Client: The site on this target has an aspartate on its first helix, right beside an exposed leucine. What should a nanobody offer a surface like that? The target is a C_GCAxxG_C_C family protein from a Clostridiaceae bacterium.

Target sequence: MNHAADIFLSGFNCSQAVFSSFADELELDRDTALKIATGFGAGMARHQEVCGAVTGGIMALGYRYGRSSSDDASATALTYQKVNELMIRFEEENGSCLCQTILGGIDLRTEEGQKAFSDQNKKIICTKCVAEAERIVKSLIS

Starting nanobody: DVQLVESGGGLVQPGGSLRLSCAASESTLSDYIIAWYRQGPGEQRELVAVIGTEDNTVYADSVKGRFTISRDNAKNMVYLLMSNLRPEDTAVYYCNRFVGRPWGQGTQVTVSS

Predicted starting complex, target first:
Amino acid sequence: MNHAADIFLSGFNCSQAVFSSFADELELDRDTALKIATGFGAGMARHQEVCGAVTGGIMALGYRYGRSSSDDASATALTYQKVNELMIRFEEENGSCLCQTILGGIDLRTEEGQKAFSDQNKKIICTKCVAEAERIVKSLIS
Amino acid sequence: DVQLVESGGGLVQPGGSLRLSCAASESTLSDYIIAWYRQGPGEQRELVAVIGTEDNTVYADSVKGRFTISRDNAKNMVYLLMSNLRPEDTAVYYCNRFVGRPWGQGTQVTVSS
């Protein structure tokens, strides 16, 4: 079984790791999941907005519960309920859903920030976030 | 969830070394991501090292270059080799499946002159 943290440690970004970790369970093509999730890494292409671990979880929940008909408001409501639960629990565990805050304010769009990420070993923080998001999403998918 | 048993703690002088062990009797540890955590007096539990199922590792900044996590699948064991120990490394050390529950009793490491 490929855990999200294993996928992350193998070289994929946080969002790819979390979303693709559900591919088999969701009967979703793994390569498709990895491609769709790519842009959400580092809080959306290093803008350090919502953490990729959270956005990967949101995509998994959307794939399982999401609305595919414009008149299916109950699918939207259920998906929002699941996403809200994910974000609340993730924030409780990690202090924030925002990549910038989680990483202590370093700016990944600069050379200094990327060096600080490496020099301060911030990867372990992201590894934890990925694993926590996977755990929360597993509890939300029945 | 599988409980894991920590061992190998003790009293050591600054600069010394210890190897902690993490064992499970009912699960094959090679199937799991295993992590070491520690909790000092009055502190929150801190993640210090992670080893993936394919032996990729990641470490907290506070232990980088001094601690080594490893696994021995033939013995179904995970280890934490701690070198150049400092007083701030004093804590109860826990191993667990990464993001796993429940926690074991841990093993005390005390670093003092």

Consultant: That aspartate is Asp6, and the leucine is Leu9. The site also spans the target's C-terminal helical region, including Ile124, Ala131 and Arg135. Numbering runs sequentially along each chain, without an antibody scheme. The structures are computed, and every binding verdict is a prediction from a modelled interface, never a measurement. Each trial is compared with the parent, the best design so far.

Client: What does F98G/V99I do in the binder's CDR3?

Consultant: It is predicted to bind more weakly. The parent's Phe98 lies against target Ala5, Thr127, Lys128 and Ala131, while Val99 meets Ala131, Glu132 and Arg135. The variant has no reliable pose. Losing the ring may leave a hollow, but either substitution could be responsible.

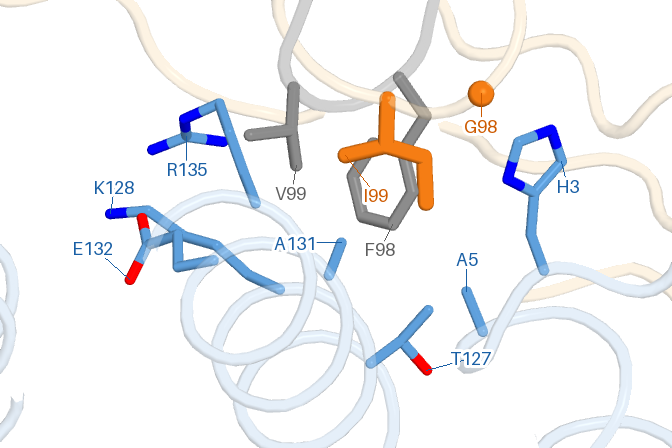
F98G/V99I near target Ala5, Thr127, Ala131 and Arg135, with old side chains gray, new ones orange and target residues blue. In every panel, a dashed line is a polar contact in that particular model; the text goes by what most predictions agree on, which may be fewer bonds.

Client: And T53V/V99K?

Consultant: Much less likely to bind, by the model. Thr53 in CDR2 hydrogen-bonds to target Asp6 through backbone and side chain, and valine lacks its hydroxyl. Lysine at 99 would bring positive charge near target Arg135. With no dependable pose, these remain possible explanations.

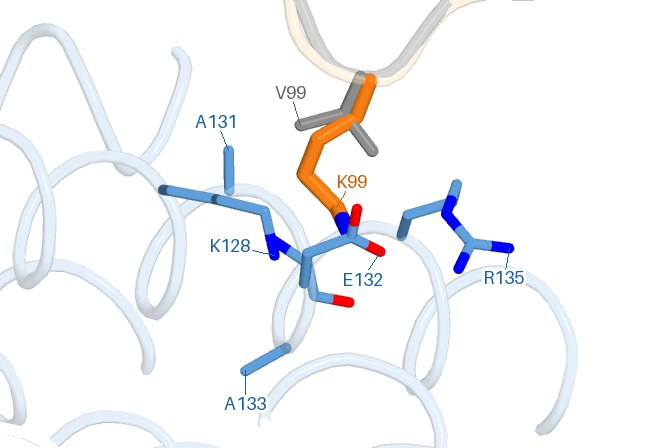
V99K overlaid on the parent's pose, near target Ala131, Glu132 and Arg135.

Client: What about Y59H/F98Y?

Consultant: Predicted binding is far weaker. Tyr59 in CDR2 only grazes target Asn121 and Ile124, whereas Phe98 is central. An added hydroxyl might fit poorly among its small neighbours, though the model cannot place this variant and the histidine may contribute.

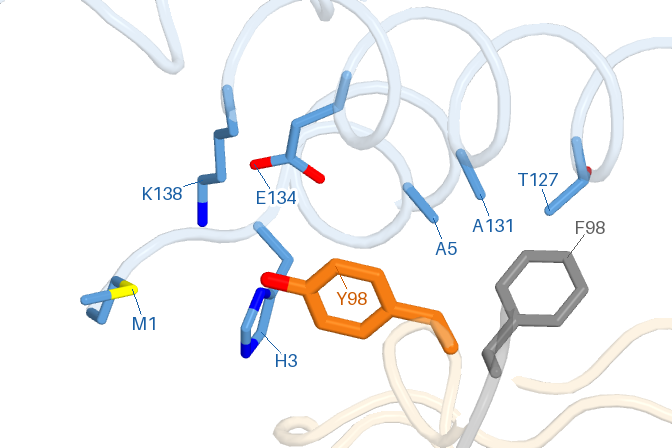
F98Y overlaid on the parent's pose, near target Ala5, Thr127 and Ala131.

Client: How does I33V/R101E fare?

Consultant: It is predicted to bind more tightly and becomes the parent. In CDR1, Ile33 touches target His3, Ala5 and Asp6, while the shorter valine keeps only Asp6. In CDR3, Arg101 sits close to target Arg135, and the glutamate replacing it makes no lasting contact. Relief of charge repulsion is plausible, but neither substitution is tested alone.

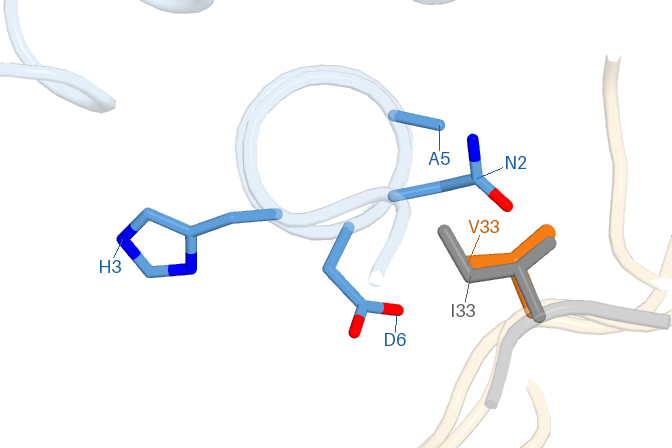
I33V beside target His3, Ala5 and Asp6.

Client: What happens with Y59Q?

Consultant: Predicted binding is essentially unchanged, so the parent stays. Gln59 makes a backbone hydrogen bond with target Asn121, but the binder's framework Asp61 loses its bond to that residue. The changes may offset each other.

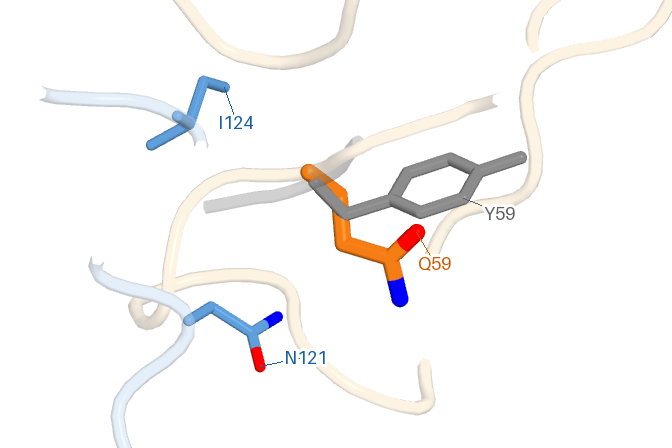
Y59Q beside target Asn121 and Ile124.

Client: And E54G, also in CDR2?

Consultant: The model finds it about as likely to bind, and it is not kept. Glutamate and glycine both just brush target Asp6. Framework Lys64 gains a hydrogen bond to target Asn121, without evident benefit.

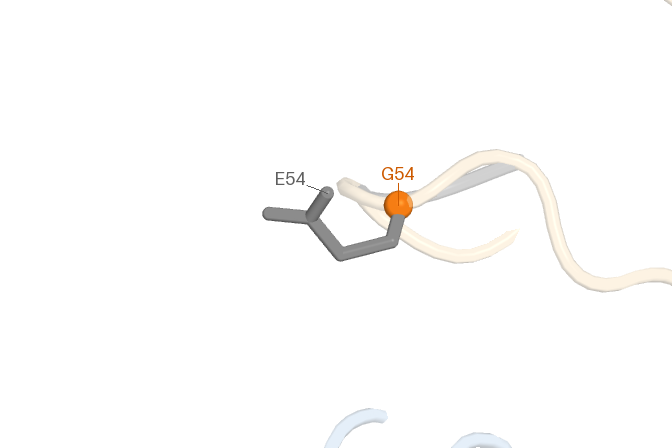
E54G, with no target residue close enough to draw.

Client: What comes of D55G/Y59F?

Consultant: This pair is more likely to bind, by the model, and is carried forward. Position 55 stays clear of the target, Phe59 skims Asn121 and Ile124 as tyrosine does, and binder Phe98 loses touch with Thr127. The contacts don't explain the gain. Glycine may ease the CDR2 turn, but that is conjecture.

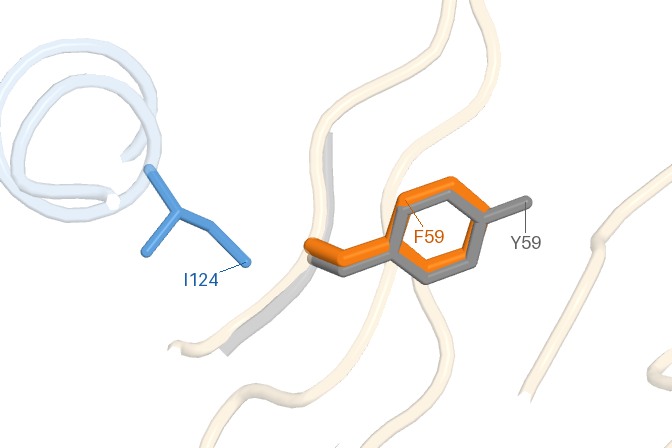
Y59F beside target Ile124.

Client: How about G52L/F98T?

Consultant: The prediction is much weaker binding. Gly52 in CDR2 lies just off target Asp6 and Leu9, where leucine might not fit. Threonine would put a short, polar group where Phe98 covers Ala5 and Ala131. No trustworthy pose emerges to separate those possibilities.

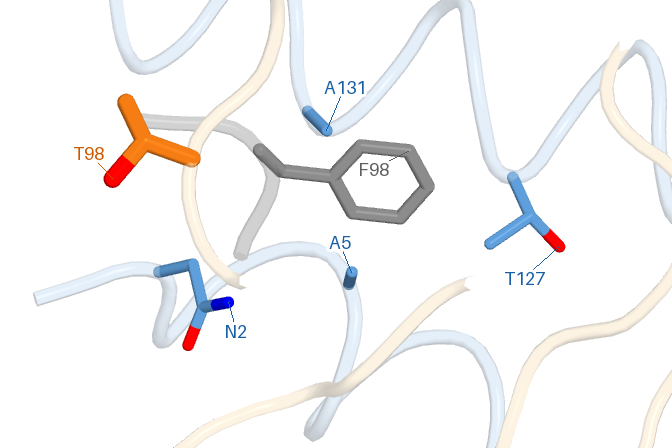
F98T overlaid on the parent's pose, near target Ala5, Thr127 and Ala131.

Client: And F98L by itself?

Consultant: Tighter binding is predicted, making this the new parent. Leu98 keeps target Ala131 and trades Ala5 for Thr127. Binder Val99 regains its contacts with Ala131, Glu132 and Arg135, although Val33 slips off Asp6 and Val50 off Thr127. As a lone substitution, leucine earns the credit. I infer that a nonpolar side chain smaller than the ring lets CDR3 settle against the helix.

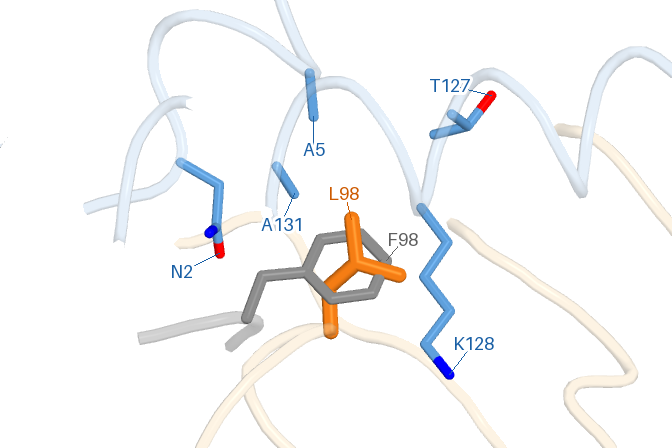
F98L among target Ala5, Thr127, Lys128 and Ala131.

Client: What does D31F/E54L give?

Consultant: Much the same predicted binding, so we keep the parent. In CDR1, Asp31 scarcely reaches target Met1, while Phe31 forms a backbone-to-backbone hydrogen bond with it. A chain end is often mobile, which may limit that bond's value. Leu54 remains as marginal to Asp6 as the glutamate.

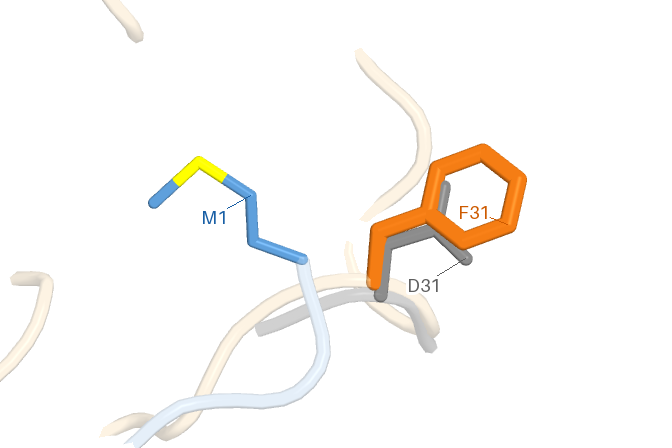
D31F beside target Met1.

Client: And Y32W/F59I?

Consultant: By the model, the likelihood of binding holds level, and neither is retained. Tyr32 in CDR1 rests on target Met1, a contact tryptophan gives up. Ile59 adds a backbone hydrogen bond to Asn121. Glutamine makes that bond too, again without a predicted gain.

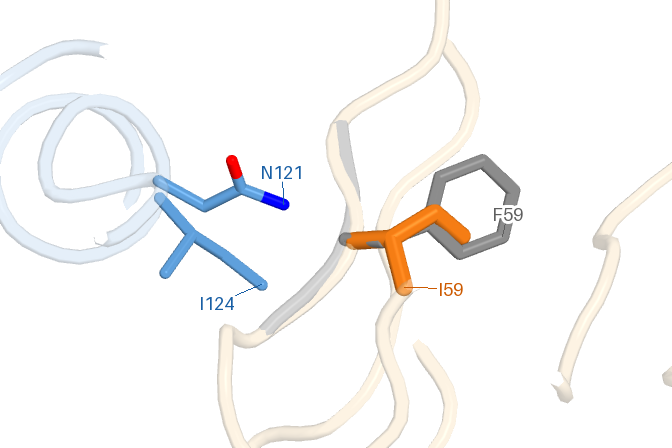
F59I beside target Asn121 and Ile124.

Client: What about T53A?

Consultant: It is predicted to bind about as tightly, and the parent stands. Alanine loses threonine's side-chain hydrogen bond and packing with target Asp6 but preserves the backbone bond. The hydroxyl therefore looks dispensable here, so its loss alone is a poor explanation for T53V/V99K.

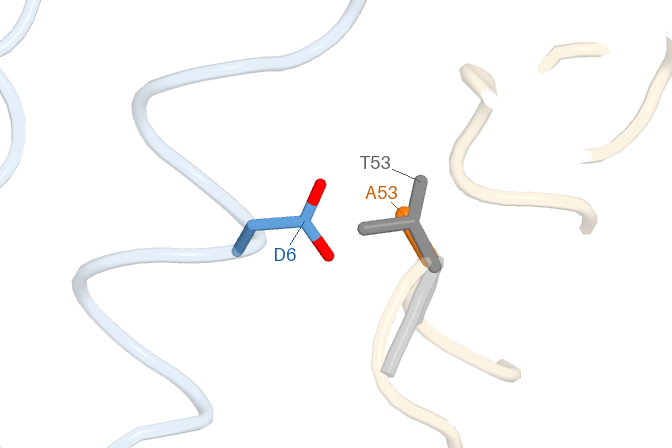
T53A beside target Asp6.

Client: How does V33P/V99G turn out?

Consultant: There is no clear change in predicted binding, so it is set aside. Val33 by now contacts target Asn2 and Ala5, whereas proline meets His3, Ala5 and Asp6. Binder Asp31 gains a backbone bond to His3, Tyr32 moves there from Met1, and Val50 reaches Thr127. Meanwhile Gly99 gives up valine's packing and only grazes Arg135. Gains around CDR1 may balance that loss.

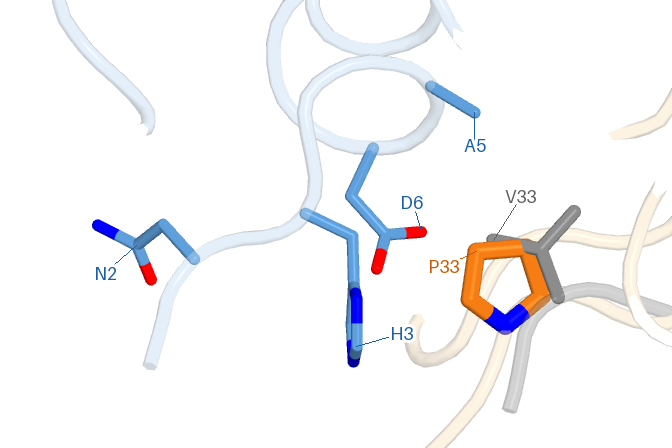
V33P beside target Asn2, His3, Ala5 and Asp6.

Client: And E54D?

Consultant: Equally likely to bind, as far as the model can tell, and the parent remains. The shorter acid hardly touches target Asp6 either. With glycine and leucine also tolerated, this side chain appears to matter little.

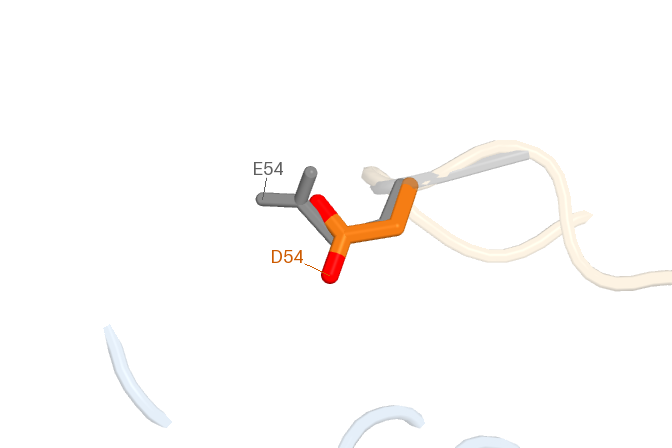
E54D, with no target residue within drawing range.

Client: What does V99G do alone?

Consultant: It is predicted to bind more weakly and is dropped. Valine's packing on target Ala131, Glu132 and Arg135 shrinks to a glancing touch of Arg135. New contacts from binder Val33 to Asp6 and Val50 to Thr127 apparently cannot make up for it. This supports the idea that proline compensates in V33P/V99G.

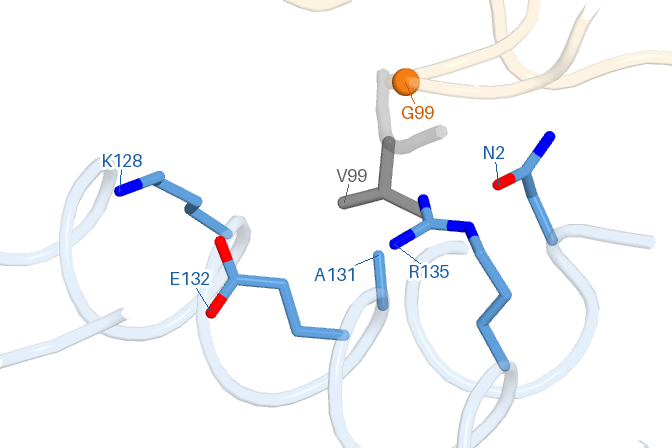
V99G near target Ala131, Glu132 and Arg135.

Client: And Y32H/V99A?

Consultant: Predicted binding stays about level, leaving the parent in place. Ala99 still packs against target Ala131 and Glu132 and makes a backbone hydrogen bond with Arg135. His32 leaves Met1 and brushes His3. Binder Asp31 and Val33 also engage His3, with Val33 releasing Asn2, and Val58 reaches Thr127. A methyl group may suffice at 99, though these shifts could be helping.

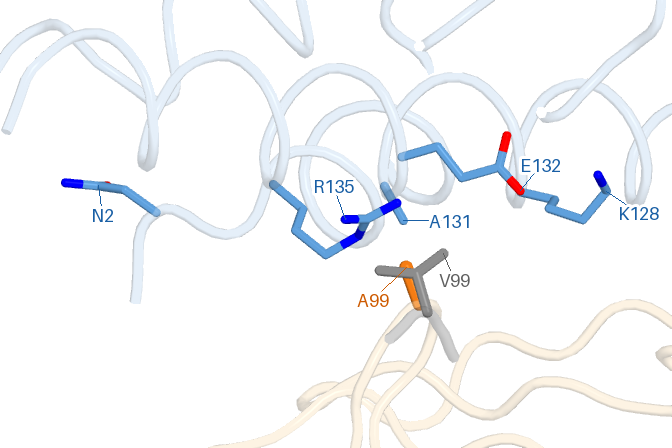
V99A near target Ala131, Glu132 and Arg135.

Client: Which design is best overall?

Consultant: The one carrying I33V/D55G/Y59F/F98L/R101E. It is predicted to bind far more tightly than the start, with a confidently modelled interface.

Final nanobody: DVQLVESGGGLVQPGGSLRLSCAASESTLSDYVIAWYRQGPGEQRELVAVIGTEGNTVFADSVKGRFTISRDNAKNMVYLLMSNLRPEDTAVYYCNRLVGEPWGQGTQVTVSS

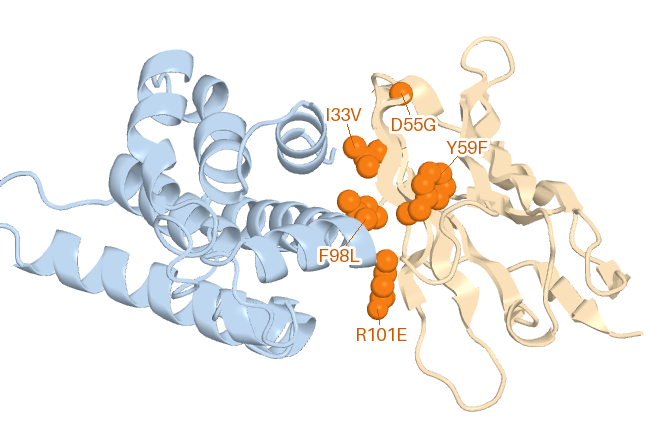
The final complex, with the target pale blue, the binder pale orange and side chains differing from the start as orange spheres.

Client: So what does this target want from a binder?

Consultant: The predictions favor compact, nonpolar CDR3 side chains against the target's C-terminal helix: leucine at binder position 98, on Thr127 and Ala131, and valine or perhaps alanine at 99, on Ala131, Glu132 and Arg135. Target Asp6 takes a backbone hydrogen bond from position 53, where threonine or alanine serves. Binder Val33 covers Asn2 and Ala5.

Binder Leu47, Val50 and Val58 surround target Ile124, Asn56 and Val58 meet Leu9, and Asp61 and Lys64 engage Asn121. These persist in the final model, but no trial varies them. Positions 31, 32 and 54 look permissive. Gly55 and Phe59 are favored as a pair, for reasons the contacts leave open.

The predictions argue against glycine at 99 without compensation. More tentatively, since the evidence comes from paired substitutions, they disfavor positive charge near target Arg135, glycine or hydroxyl-bearing residues at 98, and bulk at 52.